# Fitting a nanobody to a helical repeat protein

How does a binder grip a surface that mixes oily and charged side chains? Covering nonpolar groups releases water, but covering a charge costs energy unless a polar partner replaces that water. This is the problem posed by the target, a tetratricopeptide repeat protein from Cellvibrionaceae, possibly a single domain of it.

Target: MELKILIEEADRFYKLGLLSDAEGKYRKIIEKYPDYYEAWLKMGNIFIRTDQLDAAVLAYETCTAQAPEDVRCWNNLALARVKQGVHTLDNGKSKVLVGTQAYMDLDEFQVKLIKILSSE

Starting nanobody: QVQLVESGGGLVQAGGSLRLACIASGRTSSLQVAAWFRQAPGKEREFVAAILWPLGFTYYGESVKGRFTISRDNAKNTVYLQMNRLKPEDTAVYFCAARRTHLGPADKPERYDFWGQGTQVTVSS

Predicted structure:
Amino acid sequence: MELKILIEEADRFYKLGLLSDAEGKYRKIIEKYPDYYEAWLKMGNIFIRTDQLDAAVLAYETCTAQAPEDVRCWNNLALARVKQGVHTLDNGKSKVLVGTQAYMDLDEFQVKLIKILSSE
Amino acid sequence: QVQLVESGGGLVQAGGSLRLACIASGRTSSLQVAAWFRQAPGKEREFVAAILWPLGFTYYGESVKGRFTISRDNAKNTVYLQMNRLKPEDTAVYFCAARRTHLGPADKPERYDFWGQGTQVTVSS
């Protein structure tokens, strides 16, 4: 079956850590089989590993919409959004002077979010 | 508000090519999907192609797959439709559409919030 062959090829590149090639293969799966939600999950995972956080969120949101019963889609989406929060606080810290109370408050909250991500 | 303006339509012989452009203006930073639809006289609006960004996925109607290419120039807020090997059946008014959510089917006109005025494409035999 054409889909099975495409999945096996994409998964092989993913397991080898060849993420750019794996992404290309999963994109082809999505273009031909847009309702195959596992490809969206894998795309999200690749985007996380390649530091493309906004793209990861979009992929995981598609995963949750197509397979609302798959816990992996929800859990990975939630973690990606917490990581977005960490980045939001980086941006906030860049807009205030280092050493101010505003900077320290943003940094303190960011540390709490990072701690949550590391306990996973 | 978002405003969409199409250009590039015209008359072309069968087998020829045209490139349509859709220029977005206004509050465009929240847009995530753009699409082309077409409508021939007396017919319902037909899905042609869509592009989702930042993911870069593209989708095509079966009647145009392999002949048409949708693309986006992020710097210019412009979405293009390259139409090759045109057929008389491609004659229609082509509409650009856009929306703020990447969720849901790309091929349903009711899923789009913003629409251009349309540009006529006529393919002569």

Every structure here is a computed prediction, and every outcome is calculated from its interface rather than measured. Numbering is sequential along each chain and follows no antibody scheme. Changes are always in the binder.

At the start, the binder's CDR2 loop covers a largely nonpolar patch. Its P54 rests on target L58, its L55 on target W40, F47, A55 and L58, and its F57 on target R27, I30 and W40. The L55 backbone also hydrogen-bonds to target R27. In CDR3, binder H102 hydrogen-bonds to target E61 and the backbone of L58, while binder L103 lies against target T62 and A65.

## The two loops across the helical face

The first candidate combines G56N with L103F and is predicted to bind more weakly than the start. Binder G56 only grazes target R27, and the ring at 103 may be too bulky for the spot by target T62 and A65. No reliable binding arrangement emerges, so the new contacts are unknown.

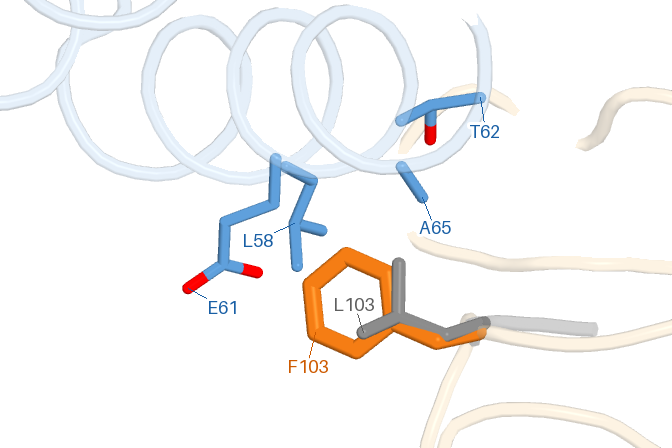
L103F laid onto the earlier design's pose near target L58, E61, T62 and A65, with the old side chain gray, the new one orange and target residues blue. Each close-up shows one of several predicted models, with close polar atoms joined by dashes; the text counts only contacts that most of the models share.

A106Y, alone in CDR3, also ranks lower. The alanine has no lasting contact with the target, yet with tyrosine the complex cannot be modelled confidently. The contacts do not explain this.

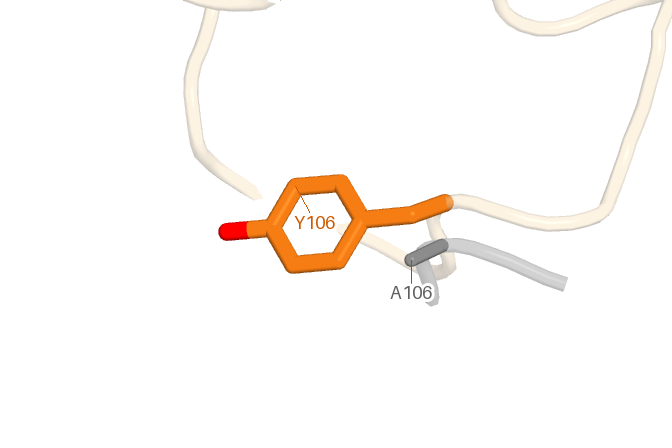
A106Y, with no target residue close enough to draw.

Together, L55I, F57Y and L103F are computed to be unfavorable. They alter side chains facing target W40, I30 and A65, and the binder's placement becomes uncertain. Isoleucine is as oily as leucine but branches nearer the backbone, which may fit poorly at 55.

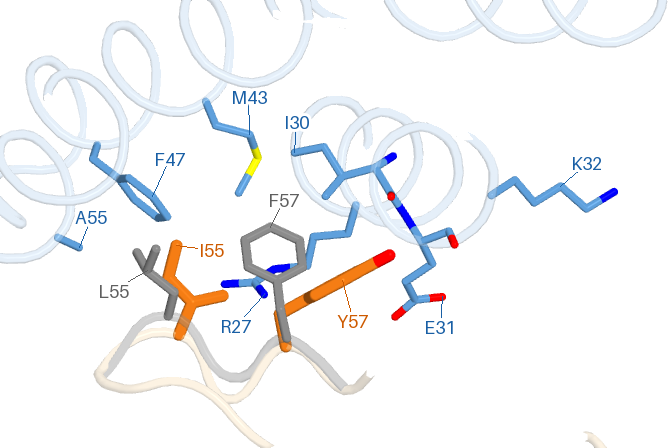
L55I and F57Y laid onto the earlier pose, near target R27, I30, F47 and A55.

F57Y with H102T gives a predicted loss, again without a dependable structure. Tyrosine adds a hydroxyl to the ring beside target I30 and W40, while threonine may be too short to keep the histidine's hydrogen bonds. Either could be responsible.

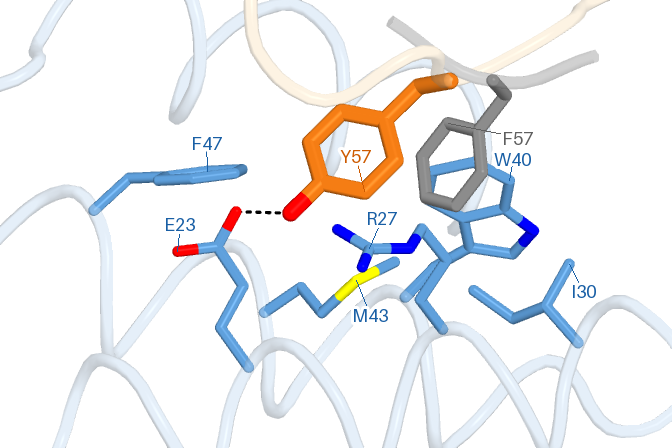
F57Y near target R27, I30, W40 and M43.

The set W53L, L55I, F57M and H102W is predicted to impair binding. Binder W53 merely brushes target L58, but the other changes replace central contacts, including the histidine bonded to target E61. The modelled complex is too uncertain to assign a cause.

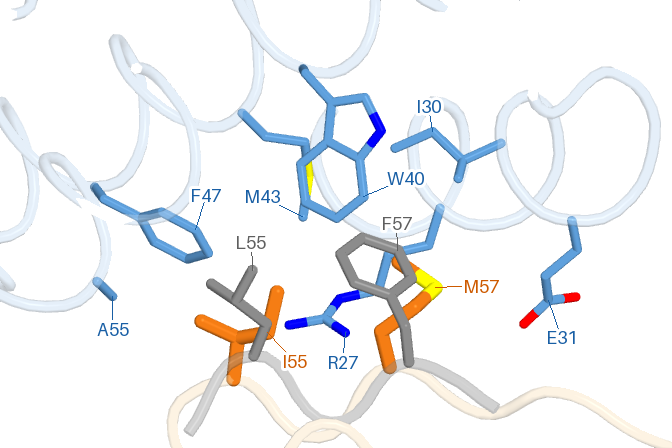
L55I and F57M near target R27, I30, W40 and F47.

L55I, F57K, Y59V and L103Q rank lower as a group, with no trustworthy placement. Binder Y59 only skims target I30 and W40. Lysine at 57 could bring a positive charge near target R27, and glutamine makes the contact with target A65 more polar. None of the changes so far is kept.

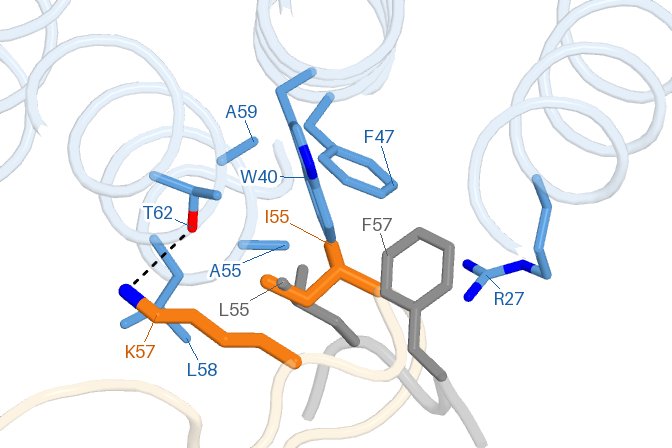
L55I and F57K near target R27, W40, F47 and L58.

## CDR2 and the patch from W40 to L58

P54V on its own is predicted to bind more tightly. Proline packs against target L58, whereas valine reaches target A55 as well. A small branched side chain seems to cover this nonpolar spot more fully, and removing the proline ring may also relax the loop. This becomes the best design so far.

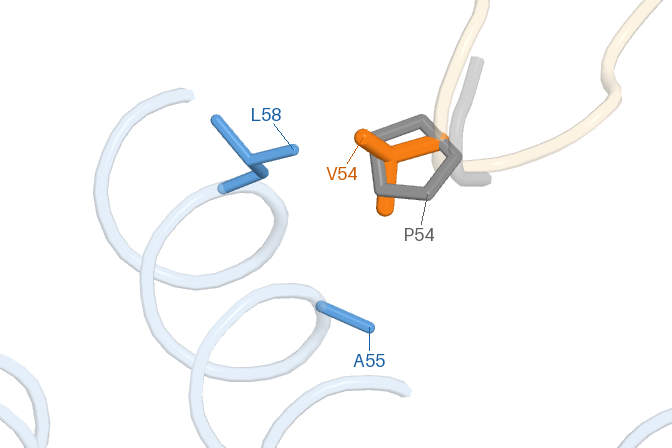
P54V beside target A55 and L58.

Adding L55F, F57I and L103I brings a further predicted gain, and all are carried forward. Binder F55 keeps the backbone bond to target R27 and the packing on W40, F47 and L58, while trading A55 for A59. Binder I57 gives up target M43 but holds R27, I30, E31 and W40, and binder I103 shifts from target T62 toward E61 while staying on A65.

Unchanged neighbors join in: binder L52 meets target W40, binder T58 forms a backbone hydrogen bond with target E31, and binder Y59 packs on that glutamate. A larger residue at 55 and a smaller one at 57 may seat the loop better, though no single change can be credited.

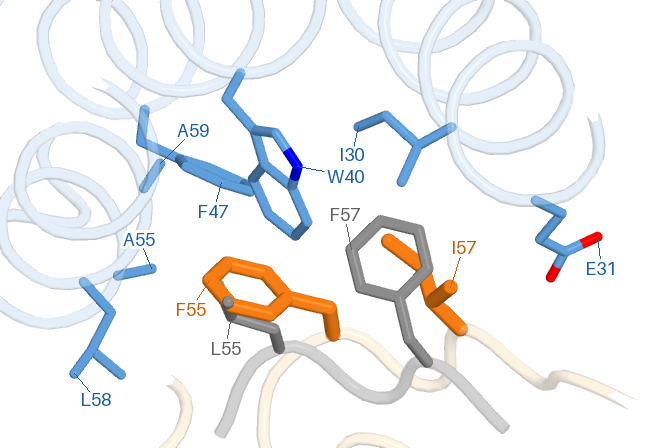
L55F and F57I among target I30, E31, W40, F47, L58 and A59.

G56L, I57A and H102N produce a large predicted loss and leave the placement unresolved. Alanine probably cannot span target R27, I30, E31 and W40 as isoleucine does. Leucine also adds bulk where glycine sat close to the target, and asparagine may miss the histidine's partners.

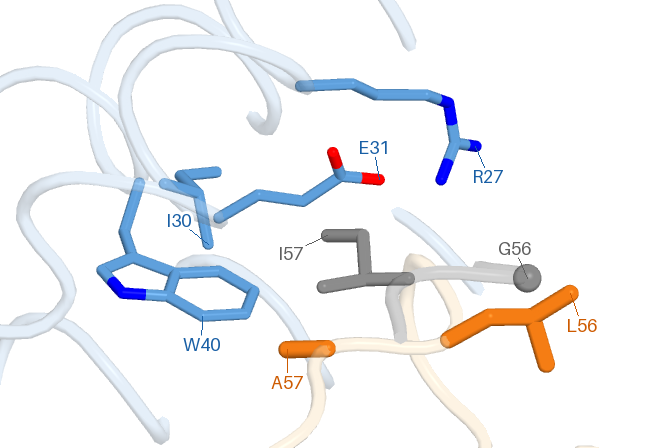
I57A and G56L near target R27, I30, E31 and W40.

With V54I, F55L and T101S, the ranking is essentially unchanged, and the changes are not kept. Binder I54 loses target A55, while binder L55 picks it up in place of A59. Binder L52 leaves target W40, and position 101 has no steady contact either way. The patch appears to accept more than one nonpolar arrangement.

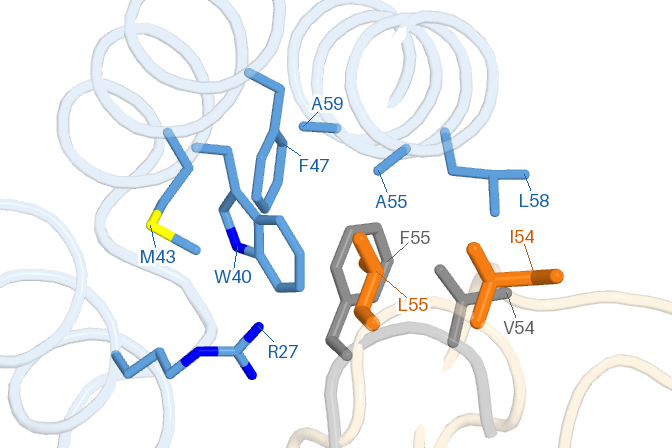
F55L and V54I near target W40, F47, A55, L58 and A59.

## The rim at I30 and E31

Y59F with T101S is predicted to improve binding, giving a new best design so far. Binder Y59 lies on target E31 and P34, whereas F59 lies on E31 and I30. Losing the hydroxyl plausibly lets the ring settle against the nonpolar isoleucine. Binder I103 lets go of target E61. S101 stays clear of the target, making F59 the likelier contributor, though it is not tested alone.

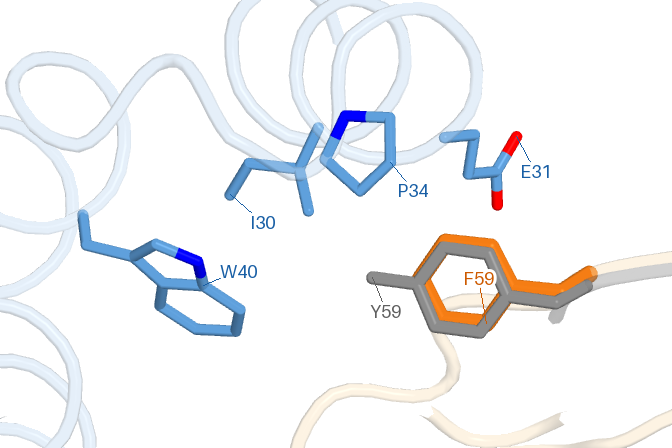
Y59F near target I30, E31, P34 and W40.

F55G, G56Y and T58S are computed to be strongly unfavorable, and no convincing complex forms. Glycine removes the ring covering target W40, F47, L58 and A59, and a tyrosine one position along evidently does not make up for it. Serine keeps a hydroxyl, but whether it preserves threonine's bonds to target E31 is unknown.

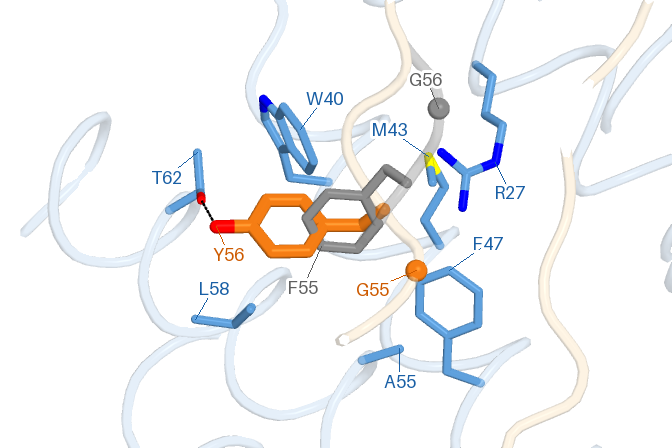
F55G and G56Y near target R27, W40, F47 and L58.

## CDR1 and the surrounding loop positions

S30G and A34V in CDR1 leave predicted binding about the same and are set aside. Neither position holds a contact before or after, although binder I103 regains target E61.

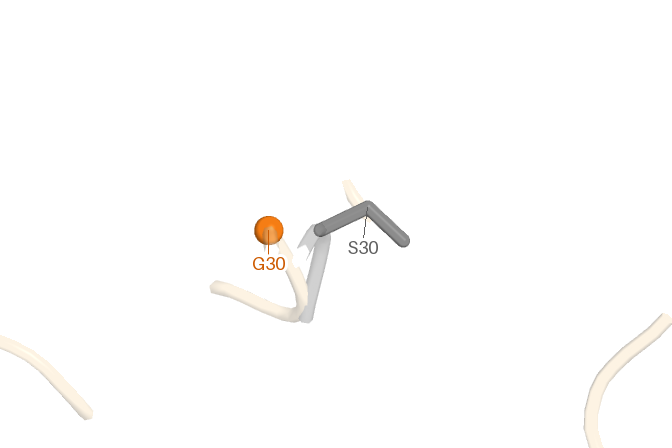
S30G, with no target residue within drawing range.

G56S with I57F ranks far lower and lacks a reliable placement. Phenylalanine at 57 packs on target R27, I30 and W40 in the starting design, so it is not inherently unsuitable, but it may crowd the remodelled loop. Alternatively, the loop may need glycine's backbone freedom at 56. Every candidate replacing that glycine fares worse, though always alongside other changes.

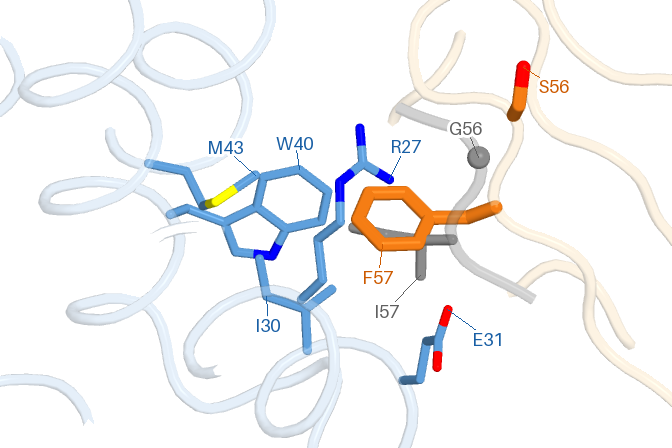
I57F and G56S near target R27, I30, E31 and W40.

F55L, F59Y and A106P are predicted to weaken binding and are dropped. Binder L55 gains target A55 but loses L58 and A59, binder Y59 only skims the rim, and binder I57 loses target R27. Binder P106 makes no steady contact, and I103 regains target E61. Looser CDR2 packing is a plausible cause, although F55L is tolerated earlier in different company.

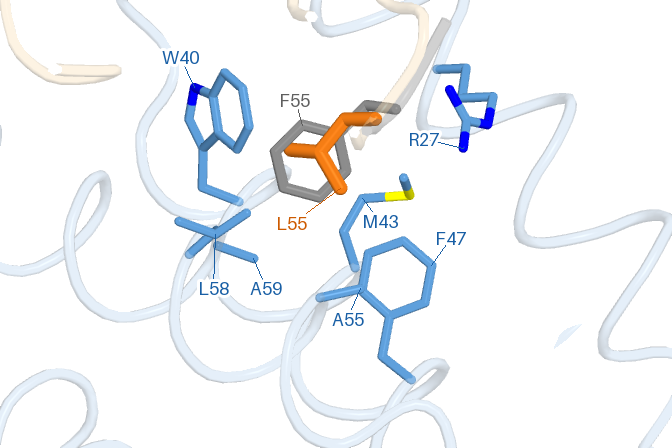
F55L near target W40, F47, A55, L58 and A59.

Q32R, A34V, W53L and A106Y together rank higher and are kept. Binder Q32 just grazes target L58, whereas R32 packs against it, perhaps through arginine's long hydrocarbon stem. Binder I103 also regains target E61. The other changed residues have no steady contact, so the credit cannot be divided. A106Y is unfavorable alone in the starting design, which suggests that its effect depends on context or is outweighed here.

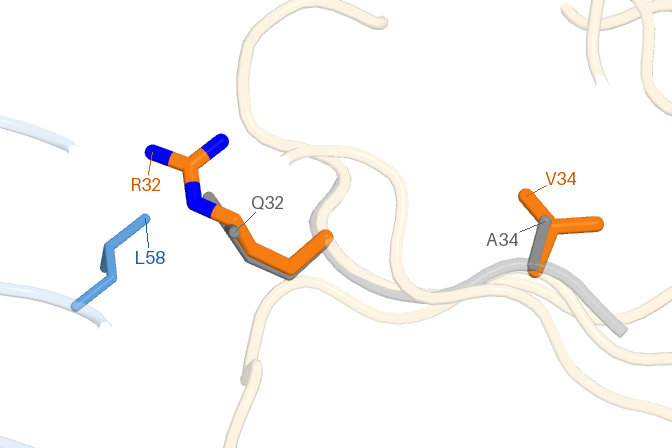
Q32R and A34V, with target L58 drawn.

## The whole interface

This last candidate is the best overall. It ranks far higher than the start and has a confidently predicted interface. It carries Q32R, A34V, W53L, P54V, L55F, F57I, Y59F, T101S, L103I and A106Y.

Final nanobody: QVQLVESGGGLVQAGGSLRLACIASGRTSSLRVVAWFRQAPGKEREFVAAILLVFGITFYGESVKGRFTISRDNAKNTVYLQMNRLKPEDTAVYFCAARRSHIGPYDKPERYDFWGQGTQVTVSS

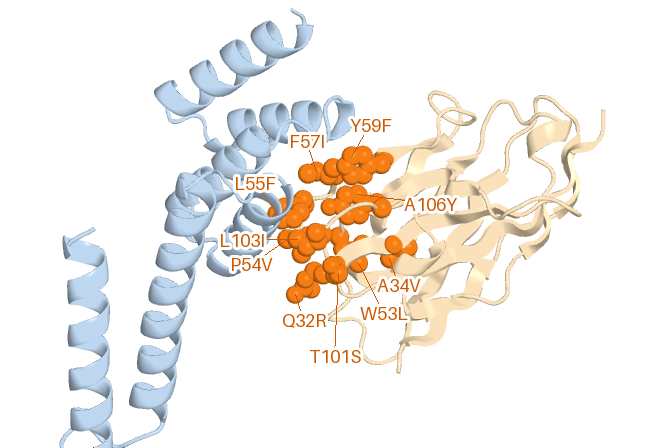
The final complex, with the target pale blue, the binder pale orange and side chains that differ from the start as orange spheres.

The predictions favor a closely fitted nonpolar CDR2. Binder position 54 suits a small branched side chain against target A55 and L58, and 55 suits phenylalanine, or in some settings leucine, against target W40 and F47. Isoleucine at 57 and phenylalanine at 59 cover target I30 and E31, while binder L52 adds packing on target W40.

Around this core, the favored design keeps polar partners for the target's glutamates: binder T58 for E31 and binder H102 for E61. An aliphatic residue at 103 covers target T62 and A65, and binder R32 lies against target L58.

The predictions argue against replacing binder G56 or H102, placing isoleucine or glycine at 55, putting a polar or very small side chain at 57, or using phenylalanine or glutamine at 103. These warnings come from combined changes, so each marks a risk rather than an isolated effect.